Mutating an antibody Fv against an Anaplasma DUF3168 protein

Our target was the DUF3168 domain-containing protein from Anaplasma phagocytophilum.

Target sequence: MTGIERLYSALVEYLRSDVILKDLLSDIYEQAPTNASLPYVYLHFRYIEEICTFDRLAYRAMIMCCSLSNSLEEVMNITEQVRSVCMAFFSDKEKYVLSYIRYRIAHLSQNVFQSNIDLEVLISDSSELPRE

Starting antibody: VH: EVQLVESGGGLVKPGGSLRLSCAASGFTFSSYAMHWVRQTPEKRLEWVATITGKRGKTYFPDSVKGRFTISRDNAKNSLYLQMNSLRAEDTAVYYCARLIRDRSRPHADAIDVWGQGTTVTVSS VL: DIVMTQTPLSLSVTPGQPASISCKSSQRSLLPFARNRLNWYLQKPGQSPQLLIYYVSNRFSGVPDRFSGSGSGTDFTLKISRVEAEDVGVYYCMQDDPDLSTFGGGTKVEIK

A model of the two together, with the target as the first chain:
Amino acid sequence: MTGIERLYSALVEYLRSDVILKDLLSDIYEQAPTNASLPYVYLHFRYIEEICTFDRLAYRAMIMCCSLSNSLEEVMNITEQVRSVCMAFFSDKEKYVLSYIRYRIAHLSQNVFQSNIDLEVLISDSSELPRE
Amino acid sequence: EVQLVESGGGLVKPGGSLRLSCAASGFTFSSYAMHWVRQTPEKRLEWVATITGKRGKTYFPDSVKGRFTISRDNAKNSLYLQMNSLRAEDTAVYYCARLIRDRSRPHADAIDVWGQGTTVTVSS
Amino acid sequence: DIVMTQTPLSLSVTPGQPASISCKSSQRSLLPFARNRLNWYLQKPGQSPQLLIYYVSNRFSGVPDRFSGSGSGTDFTLKISRVEAEDVGVYYCMQDDPDLSTFGGGTKVEIK
């Protein structure tokens, strides 16, 4: 419900506020940009699933953090910082449980590299969700 | 030994300009974000400007935005504050300040090193 | 804009007695899933400010354990369990939010 939108906006602002990421990136975007200066990060939902419960809605959401740079070394450095900030974001959350994190790197063109961090998050009002 | 040494303070008339400098030593200057912070005669502390380490992104409060410019020369380990259109309320001791850098604690930012300050007086 | 209000404005303490300083923010941090970036600084007479506590409750290196910080949301407290002569000075809280950093008005601590 609105909890997913709040999570997404809060995560974007949490990443934007990191002093190290401010220095590594031209910008961080809430969706894939059309004309952005490298290096940058953008986020989007991969999927959102409702999990039926008797009297409450719970959600499983996949959020991708996509880092782009002209250099493999640079995109890996950015990715490590994005990972660190995301881990800190979820470390004390009772309502939002990070179920796993996965990443992969792709060479998009001769001078462009992309790293994707997949964050699967379990979101509920008061239900406990088991780890898979 | 980590040091920040400010210079360039002095007496200036309203509407005038002044450039402050801060010499950094004892650490990898280009790796750290830096602040300018001022202390008014009433002993209030006010944040004035921020610049990030390598990309040099800058941030200002509305009270000085458009009048002040922050810059750095990482090859010279130097931080600068250009102050234009000075007003009486800009009278203060200006501190150069280093932000803590800790990648294991994102968002635990603080000023861990302060300079001695340089005094700016804006008076007719 | 965020206003940080410190109370009391001044505090006169007998050596060895506890002291408590309050810092209140006019609004909650824009980072709803993180602790506020609230820091405490001490300015001793004739010196530049120095960091005591950062991120609400973490003591900076070399700061005695008689200093402690606590709070959440908009209300924060610095406590000194036993005030010593070297603790004299002006204490400032600071909230560092994205694109805006704001100091409190200061609390002067003196020895009686």

All the structures here were computed models, and every binding outcome was predicted from them rather than measured.

The first design changed D to I at position L:96, in CDR-L3. (H: and L: mark the antibody's heavy and light chains, each numbered sequentially; target residues have no prefix.) The aspartate had no stable contact with the target. The predicted verdict on this variant was beneficial. The isoleucine made no stable contact either, but the backbone of H:H107 gained a hydrogen bond to D18, and CDR-L1 reached L129 and E132, while some packing on A88 and K93 was lost. Any benefit was probably indirect, perhaps through how the loops sat. This design became the current lead.

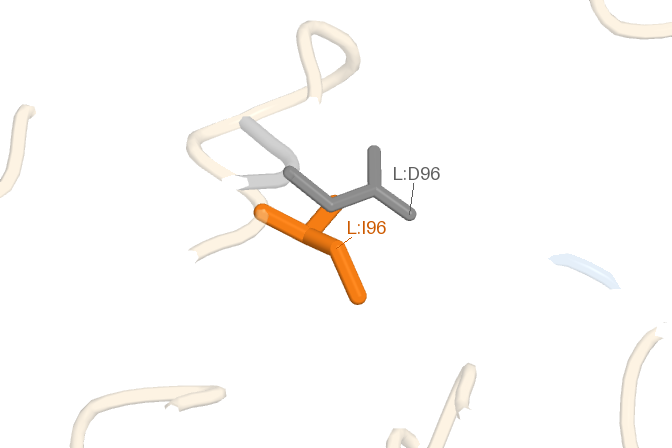
D to I at position L:96, with the old side chain gray and the new one orange; target residues, blue in close-ups, were too distant to draw here. These views use one predicted model apiece and draw its polar contacts as dashes; only those that persist from model to model count as bonds in the text.

Next came G to N at position H:53, in CDR-H2, where the glycine backbone hydrogen-bonded to D23 on a target helix. With this mutation applied, binding was predicted to weaken sharply. The model gave no reliable placement of the antibody, so new contacts could not be read. One possibility was that the loop had little room for a side chain here.

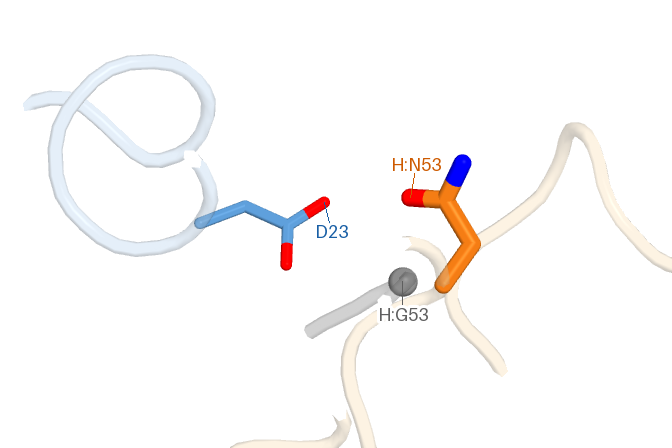
G to N at position H:53, shown with target residue D23.

In CDR-L1, a design changed F to E at position L:33. The phenylalanine lay against R6, L7, A10, F89, Y96, L129 and P130, and its backbone bonded to K93. Carrying glutamate, the antibody formed a weaker predicted interaction than the current lead. It kept A10, Y96 and the K93 bond, and added a hydrogen bond to Y96, but lost the rest. A charge probably suited this largely nonpolar patch poorly.

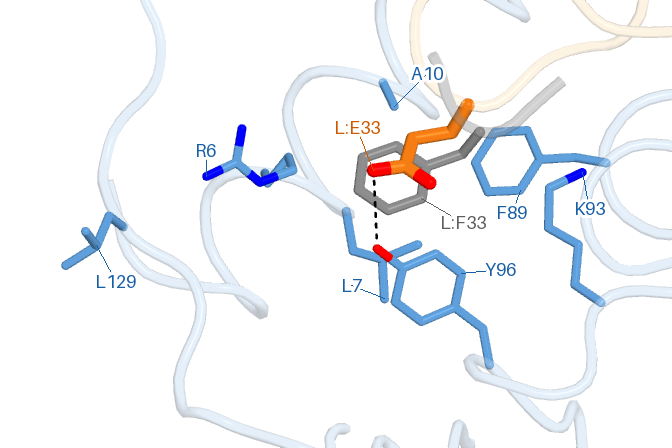
F to E at position L:33, among target residues R6, L7, A10, F89, K93, Y96 and L129.

Further along that loop came R to Q at position L:35, where the arginine only grazed D92. The computed verdict was detrimental. Glutamine held no lasting contact, and CDR-H3 lost its bond to D18 as packing shifted elsewhere. Even a loosely placed positive charge may have been useful near the acidic D92.

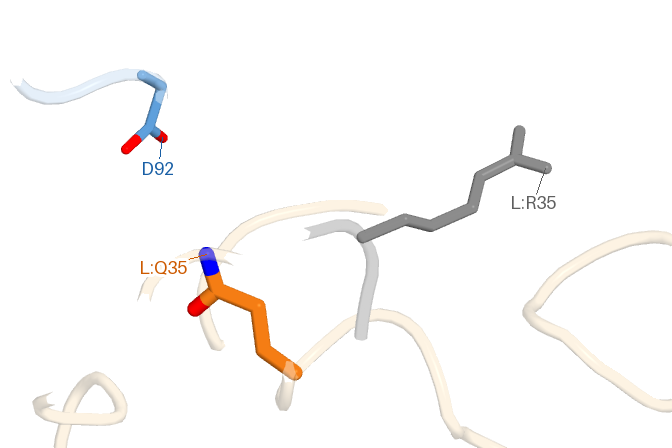
R to Q at position L:35 near target residue D92, with the old antibody overlaid on the new pose.

Another design changed L to G at position L:31, whose leucine rested on E13 in a target helix. With glycine in place, the hold on the target was expected to weaken greatly. The E13 contact vanished, and H:H107 lost hydrogen bonds to S17 and D18, despite new packing on V19 and A88. The leucine probably both covered the helix and steadied CDR-L1, which a flexible glycine could not do.

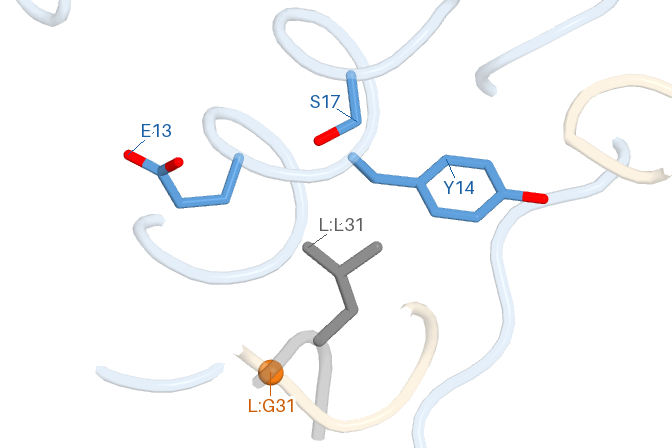
L to G at position L:31, beside target residues E13, Y14 and S17.

Then came S to Y at position L:29, where the serine just brushed E132 at the target's C-terminus. This antibody's modelled interaction was much weaker than the current lead's. Tyrosine found no stable partner, neighbouring L:R28 lost E132, and the D18 bond disappeared. The bulky ring may have disturbed the loop, though the contacts did not clearly explain so large a drop.

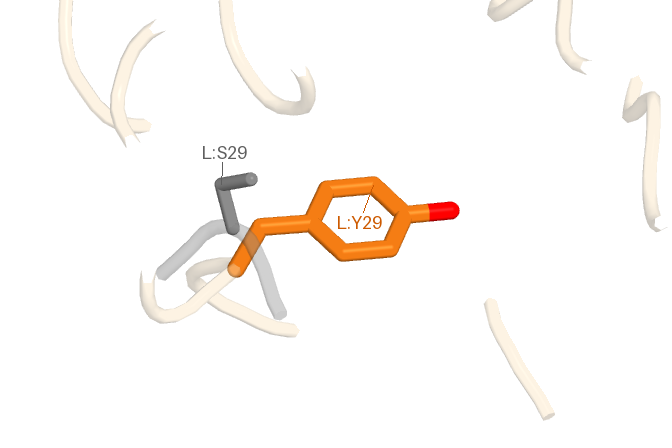
S to Y at position L:29, with no target residue near enough to draw.

Back in CDR-H2, a design changed R to G at position H:55. The arginine lay along D23, L24, L25 and S26, bonding to D23 through its own backbone and also to the backbone of L25. The prediction classed the variant as detrimental. Glycine kept only a faint touch on D23, although H:K54 now leaned on that residue. The long side chain had apparently supplied reach that its neighbour could not replace.

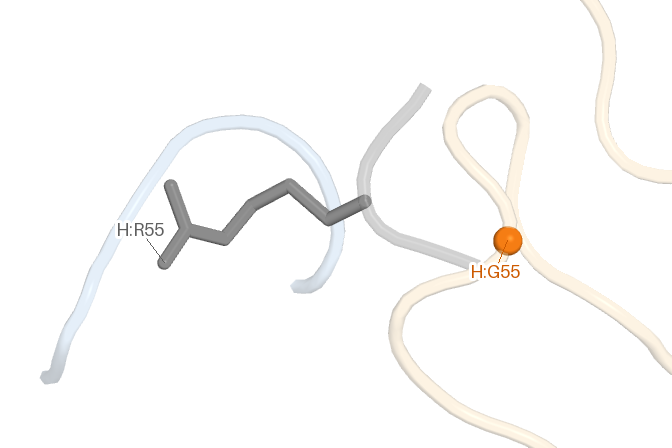
R to G at position H:55, with the old antibody overlaid on the new pose and no target residue close enough to draw.

The next mutation was F to L at position L:33, replacing the ring that touched R6, L7, A10, F89, Y96, L129 and P130. With it applied, binding was predicted to strengthen. Leucine sat against L7, A10 and Y96 and kept the backbone bond to K93, while H:P106 regained A88 and L:R28 lost E132. So touching more residues was not necessarily better. Taken with the glutamate result, this suggested that the patch preferred a nonpolar side chain, and that a smaller one fitted more comfortably. This design, carrying both L:I96 and L:L33, became the current lead.

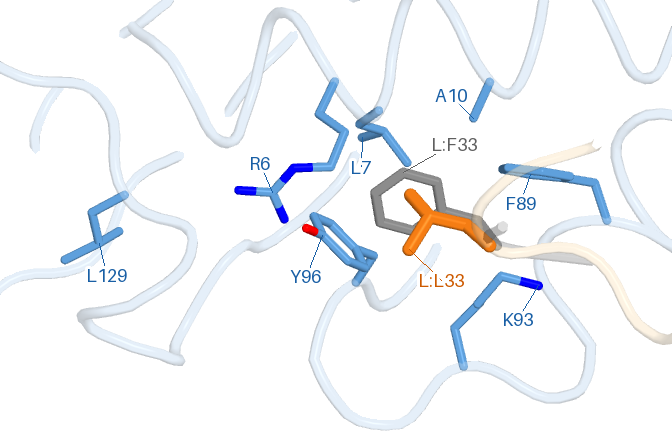
F to L at position L:33, among target residues R6, L7, A10, F89, K93, Y96 and L129.

In CDR-H3 came P to T at position H:106, where proline nestled against S84, V85 and A88 on a target helix. Carrying threonine, the antibody had a weaker computed interaction than the current lead. The new residue merely skimmed A88, and H:R103 lost its bond to the backbone of N77. Proline's rigid ring probably provided a nonpolar surface while holding the loop in shape.

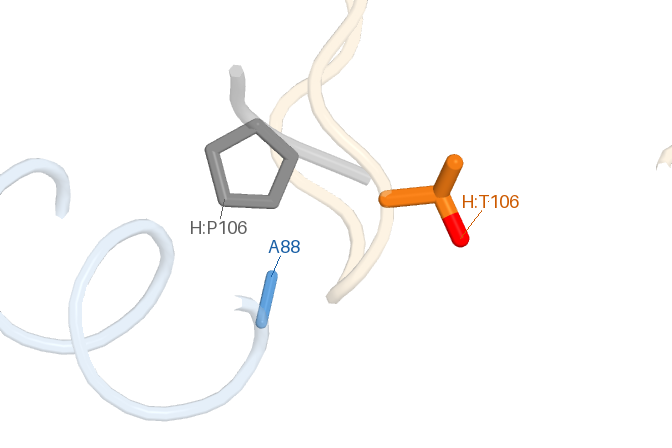
P to T at position H:106 near target residue A88, with the old antibody overlaid on the new pose.

Another design changed G to L at position H:53, the glycine whose backbone bonded to D23. The predicted verdict was strongly detrimental. Leucine kept that bond and added contact with I20 and D23, but the antibody shifted on the target, and H:R55 came away from L25 and S26. Making room for a side chain seemed to cost more than its new contacts returned.

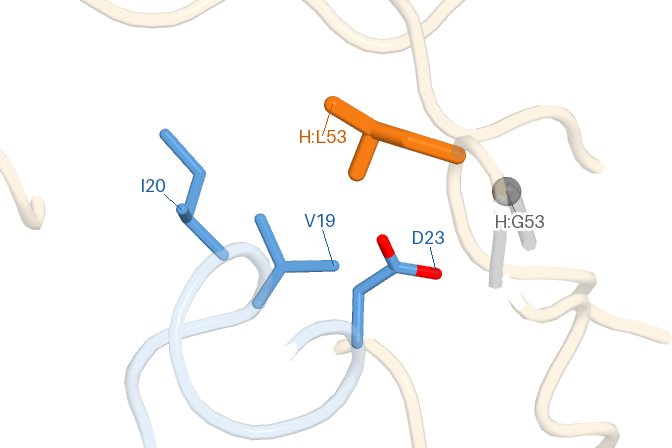
G to L at position H:53, with target residues V19, I20 and D23.

In CDR-L3, the mutation D to S at position L:99 replaced an aspartate that formed a salt bridge with K22. With serine there, binding was expected to fall steeply. Serine made no lasting contact, the pose moved, and contacts with S17, D18 and V19 were lost elsewhere. The charge pair had probably helped fix the antibody's orientation, a job for which serine was too short and lacked the charge.

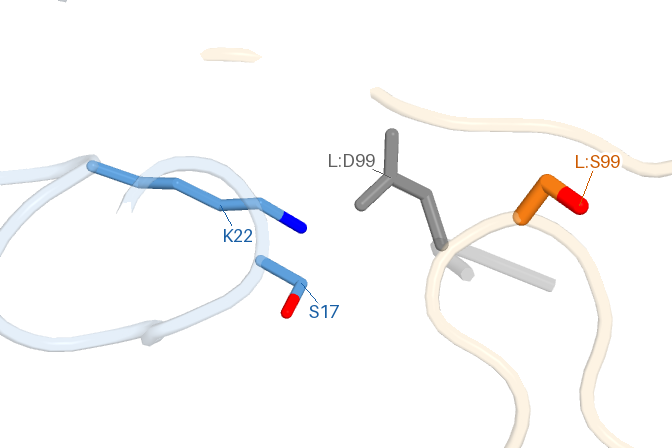
D to S at position L:99, with target residues S17 and K22.

Next was K to L at position H:57. This CDR-H2 lysine lay against K22 and hydrogen-bonded to the backbone of K22, L25 and S26. The resulting antibody's predicted interaction was far weaker than the current lead's. Leucine still touched K22 but made none of those bonds, and H:R55 lost its packing along L24 to S26. The exposed target backbone apparently called for a hydrogen-bond donor, which a hydrocarbon side chain could not offer.

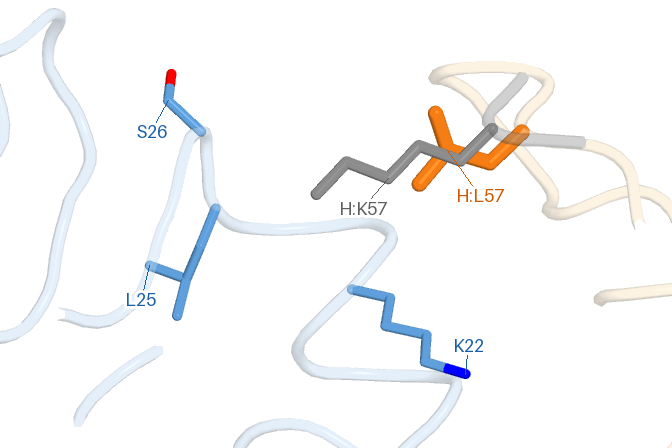
K to L at position H:57, with target residues K22, L25 and S26.

In CDR-H1, a design changed S to V at position H:30, where serine made only glancing contact with D23. The computed verdict was essentially inconsequential. Valine touched D23 just as lightly, suggesting that this peripheral position contributed little with either side chain. The mutation was not carried forward.

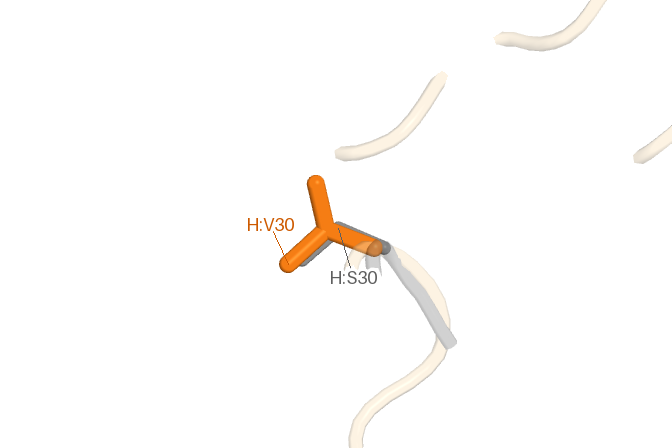
S to V at position H:30, with no target residue near enough to draw.

Then came Y to G at position L:55, in CDR-L2, where the tyrosine hydrogen-bonded to the target's Y14. With this mutation applied, binding was predicted to weaken greatly. Glycine lost touch with the target, and CDR-H3 gave up contacts with N77 and Q81 and its backbone bond to D18. A new salt bridge from H:R101 to D18 did not compensate. The tyrosine may have supported CDR-H3 as well as engaging Y14.

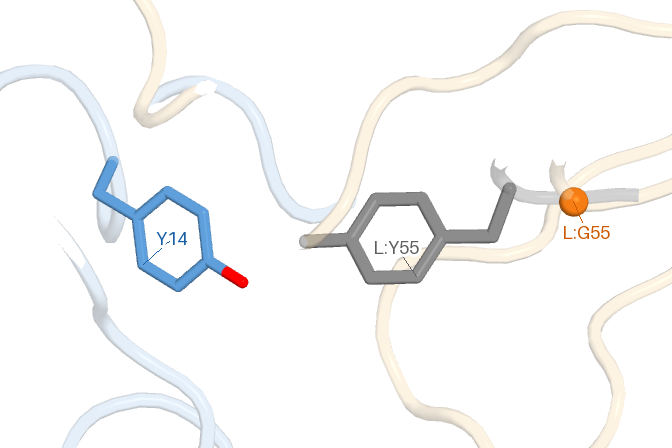
Y to G at position L:55, with target residue Y14.

Another design changed G to F at position H:53, again at the backbone contact with D23. Carrying phenylalanine, the antibody had a far weaker predicted interaction than the current lead. No trustworthy pose emerged, so its contacts remained unknown. Polar, aliphatic and aromatic replacements had now fared alike, pointing to a need for glycine's small size or backbone freedom.

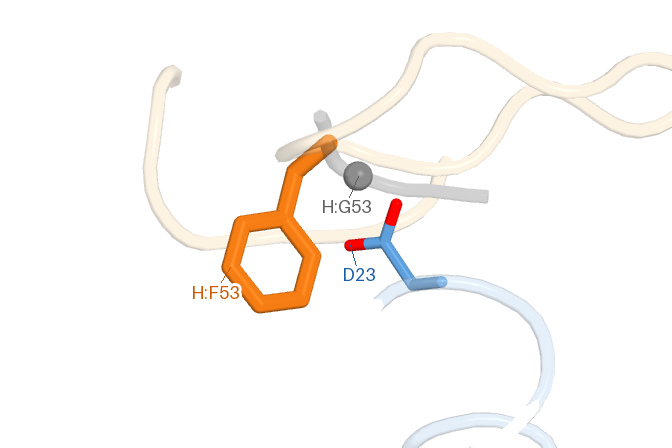
G to F at position H:53, with target residue D23.

In the same loop came G to V at position H:56, a glycine that scarcely reached D23. The modelled verdict was strongly detrimental. Valine likewise only grazed D23, but H:K57 lost its bond to the S26 backbone, and L:L33 came off Y96. A branched residue may have strained the turn that positioned its neighbours.

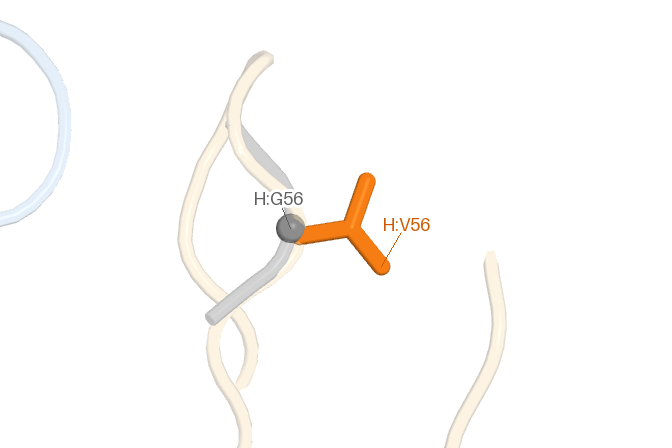
G to V at position H:56, with no target residue close enough to draw.

The next design changed H to M at position H:107, in CDR-H3. The histidine sat against Y14, S17 and D18, hydrogen-bonding to the Y14 backbone, to S17 and, through its own backbone, to D18. With methionine in place, binding was expected to weaken. It kept the packing and reached V85, but the hydrogen bonds went, and H:D109 lost V19. Filling this space was apparently not enough without the polar contacts.

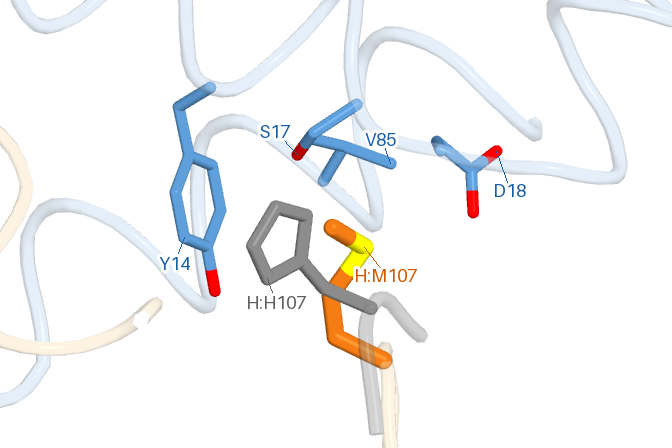
H to M at position H:107, with target residues Y14, S17, D18 and V85.

The best design overall combined D to I at position L:96 with F to L at position L:33. It was predicted to bind far better than the starting antibody, and its interface was modelled with confidence.

Final antibody: VH: EVQLVESGGGLVKPGGSLRLSCAASGFTFSSYAMHWVRQTPEKRLEWVATITGKRGKTYFPDSVKGRFTISRDNAKNSLYLQMNSLRAEDTAVYYCARLIRDRSRPHADAIDVWGQGTTVTVSS VL: DIVMTQTPLSLSVTPGQPASISCKSSQRSLLPLARNRLNWYLQKPGQSPQLLIYYVSNRFSGVPDRFSGSGSGTDFTLKISRVEAEDVGVYYCMQIDPDLSTFGGGTKVEIK

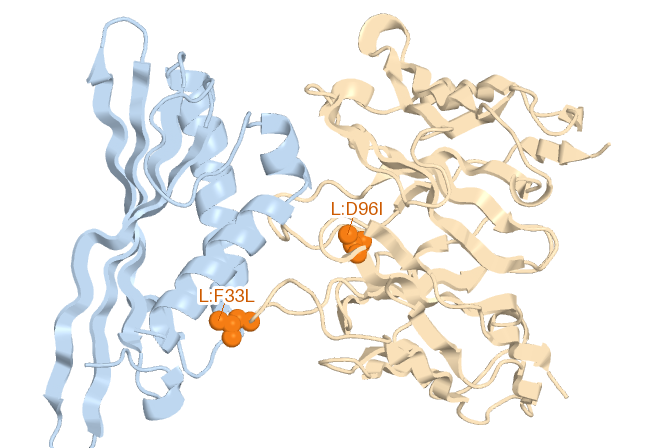
The whole final complex, with the target pale blue, the antibody pale orange and the side chains changed from the start as orange spheres.

So what did this target want? Around K22 to S26, the predictions favored polar partners: the CDR-H2 backbone bonding to D23, long hydrogen-bond donors at H:55 and H:57, and an acid at L:99 facing K22. Along the helices, they favored proline at H:106, hydrogen-bonding rings at H:107 and L:55, and leucine at L:31. They preferred a moderately sized nonpolar residue at L:33, against L7, A10 and Y96, a positive charge at L:35 near D92, and isoleucine over aspartate at L:96, away from direct contact.

The predictions argued against adding side chains to the glycines at H:53 and H:56, putting bulk at L:29 or an acid at L:33, and cutting contact residues back to glycine. They also disfavored trading hydrogen bonds for nonpolar packing alone, even when the replacement still touched the target.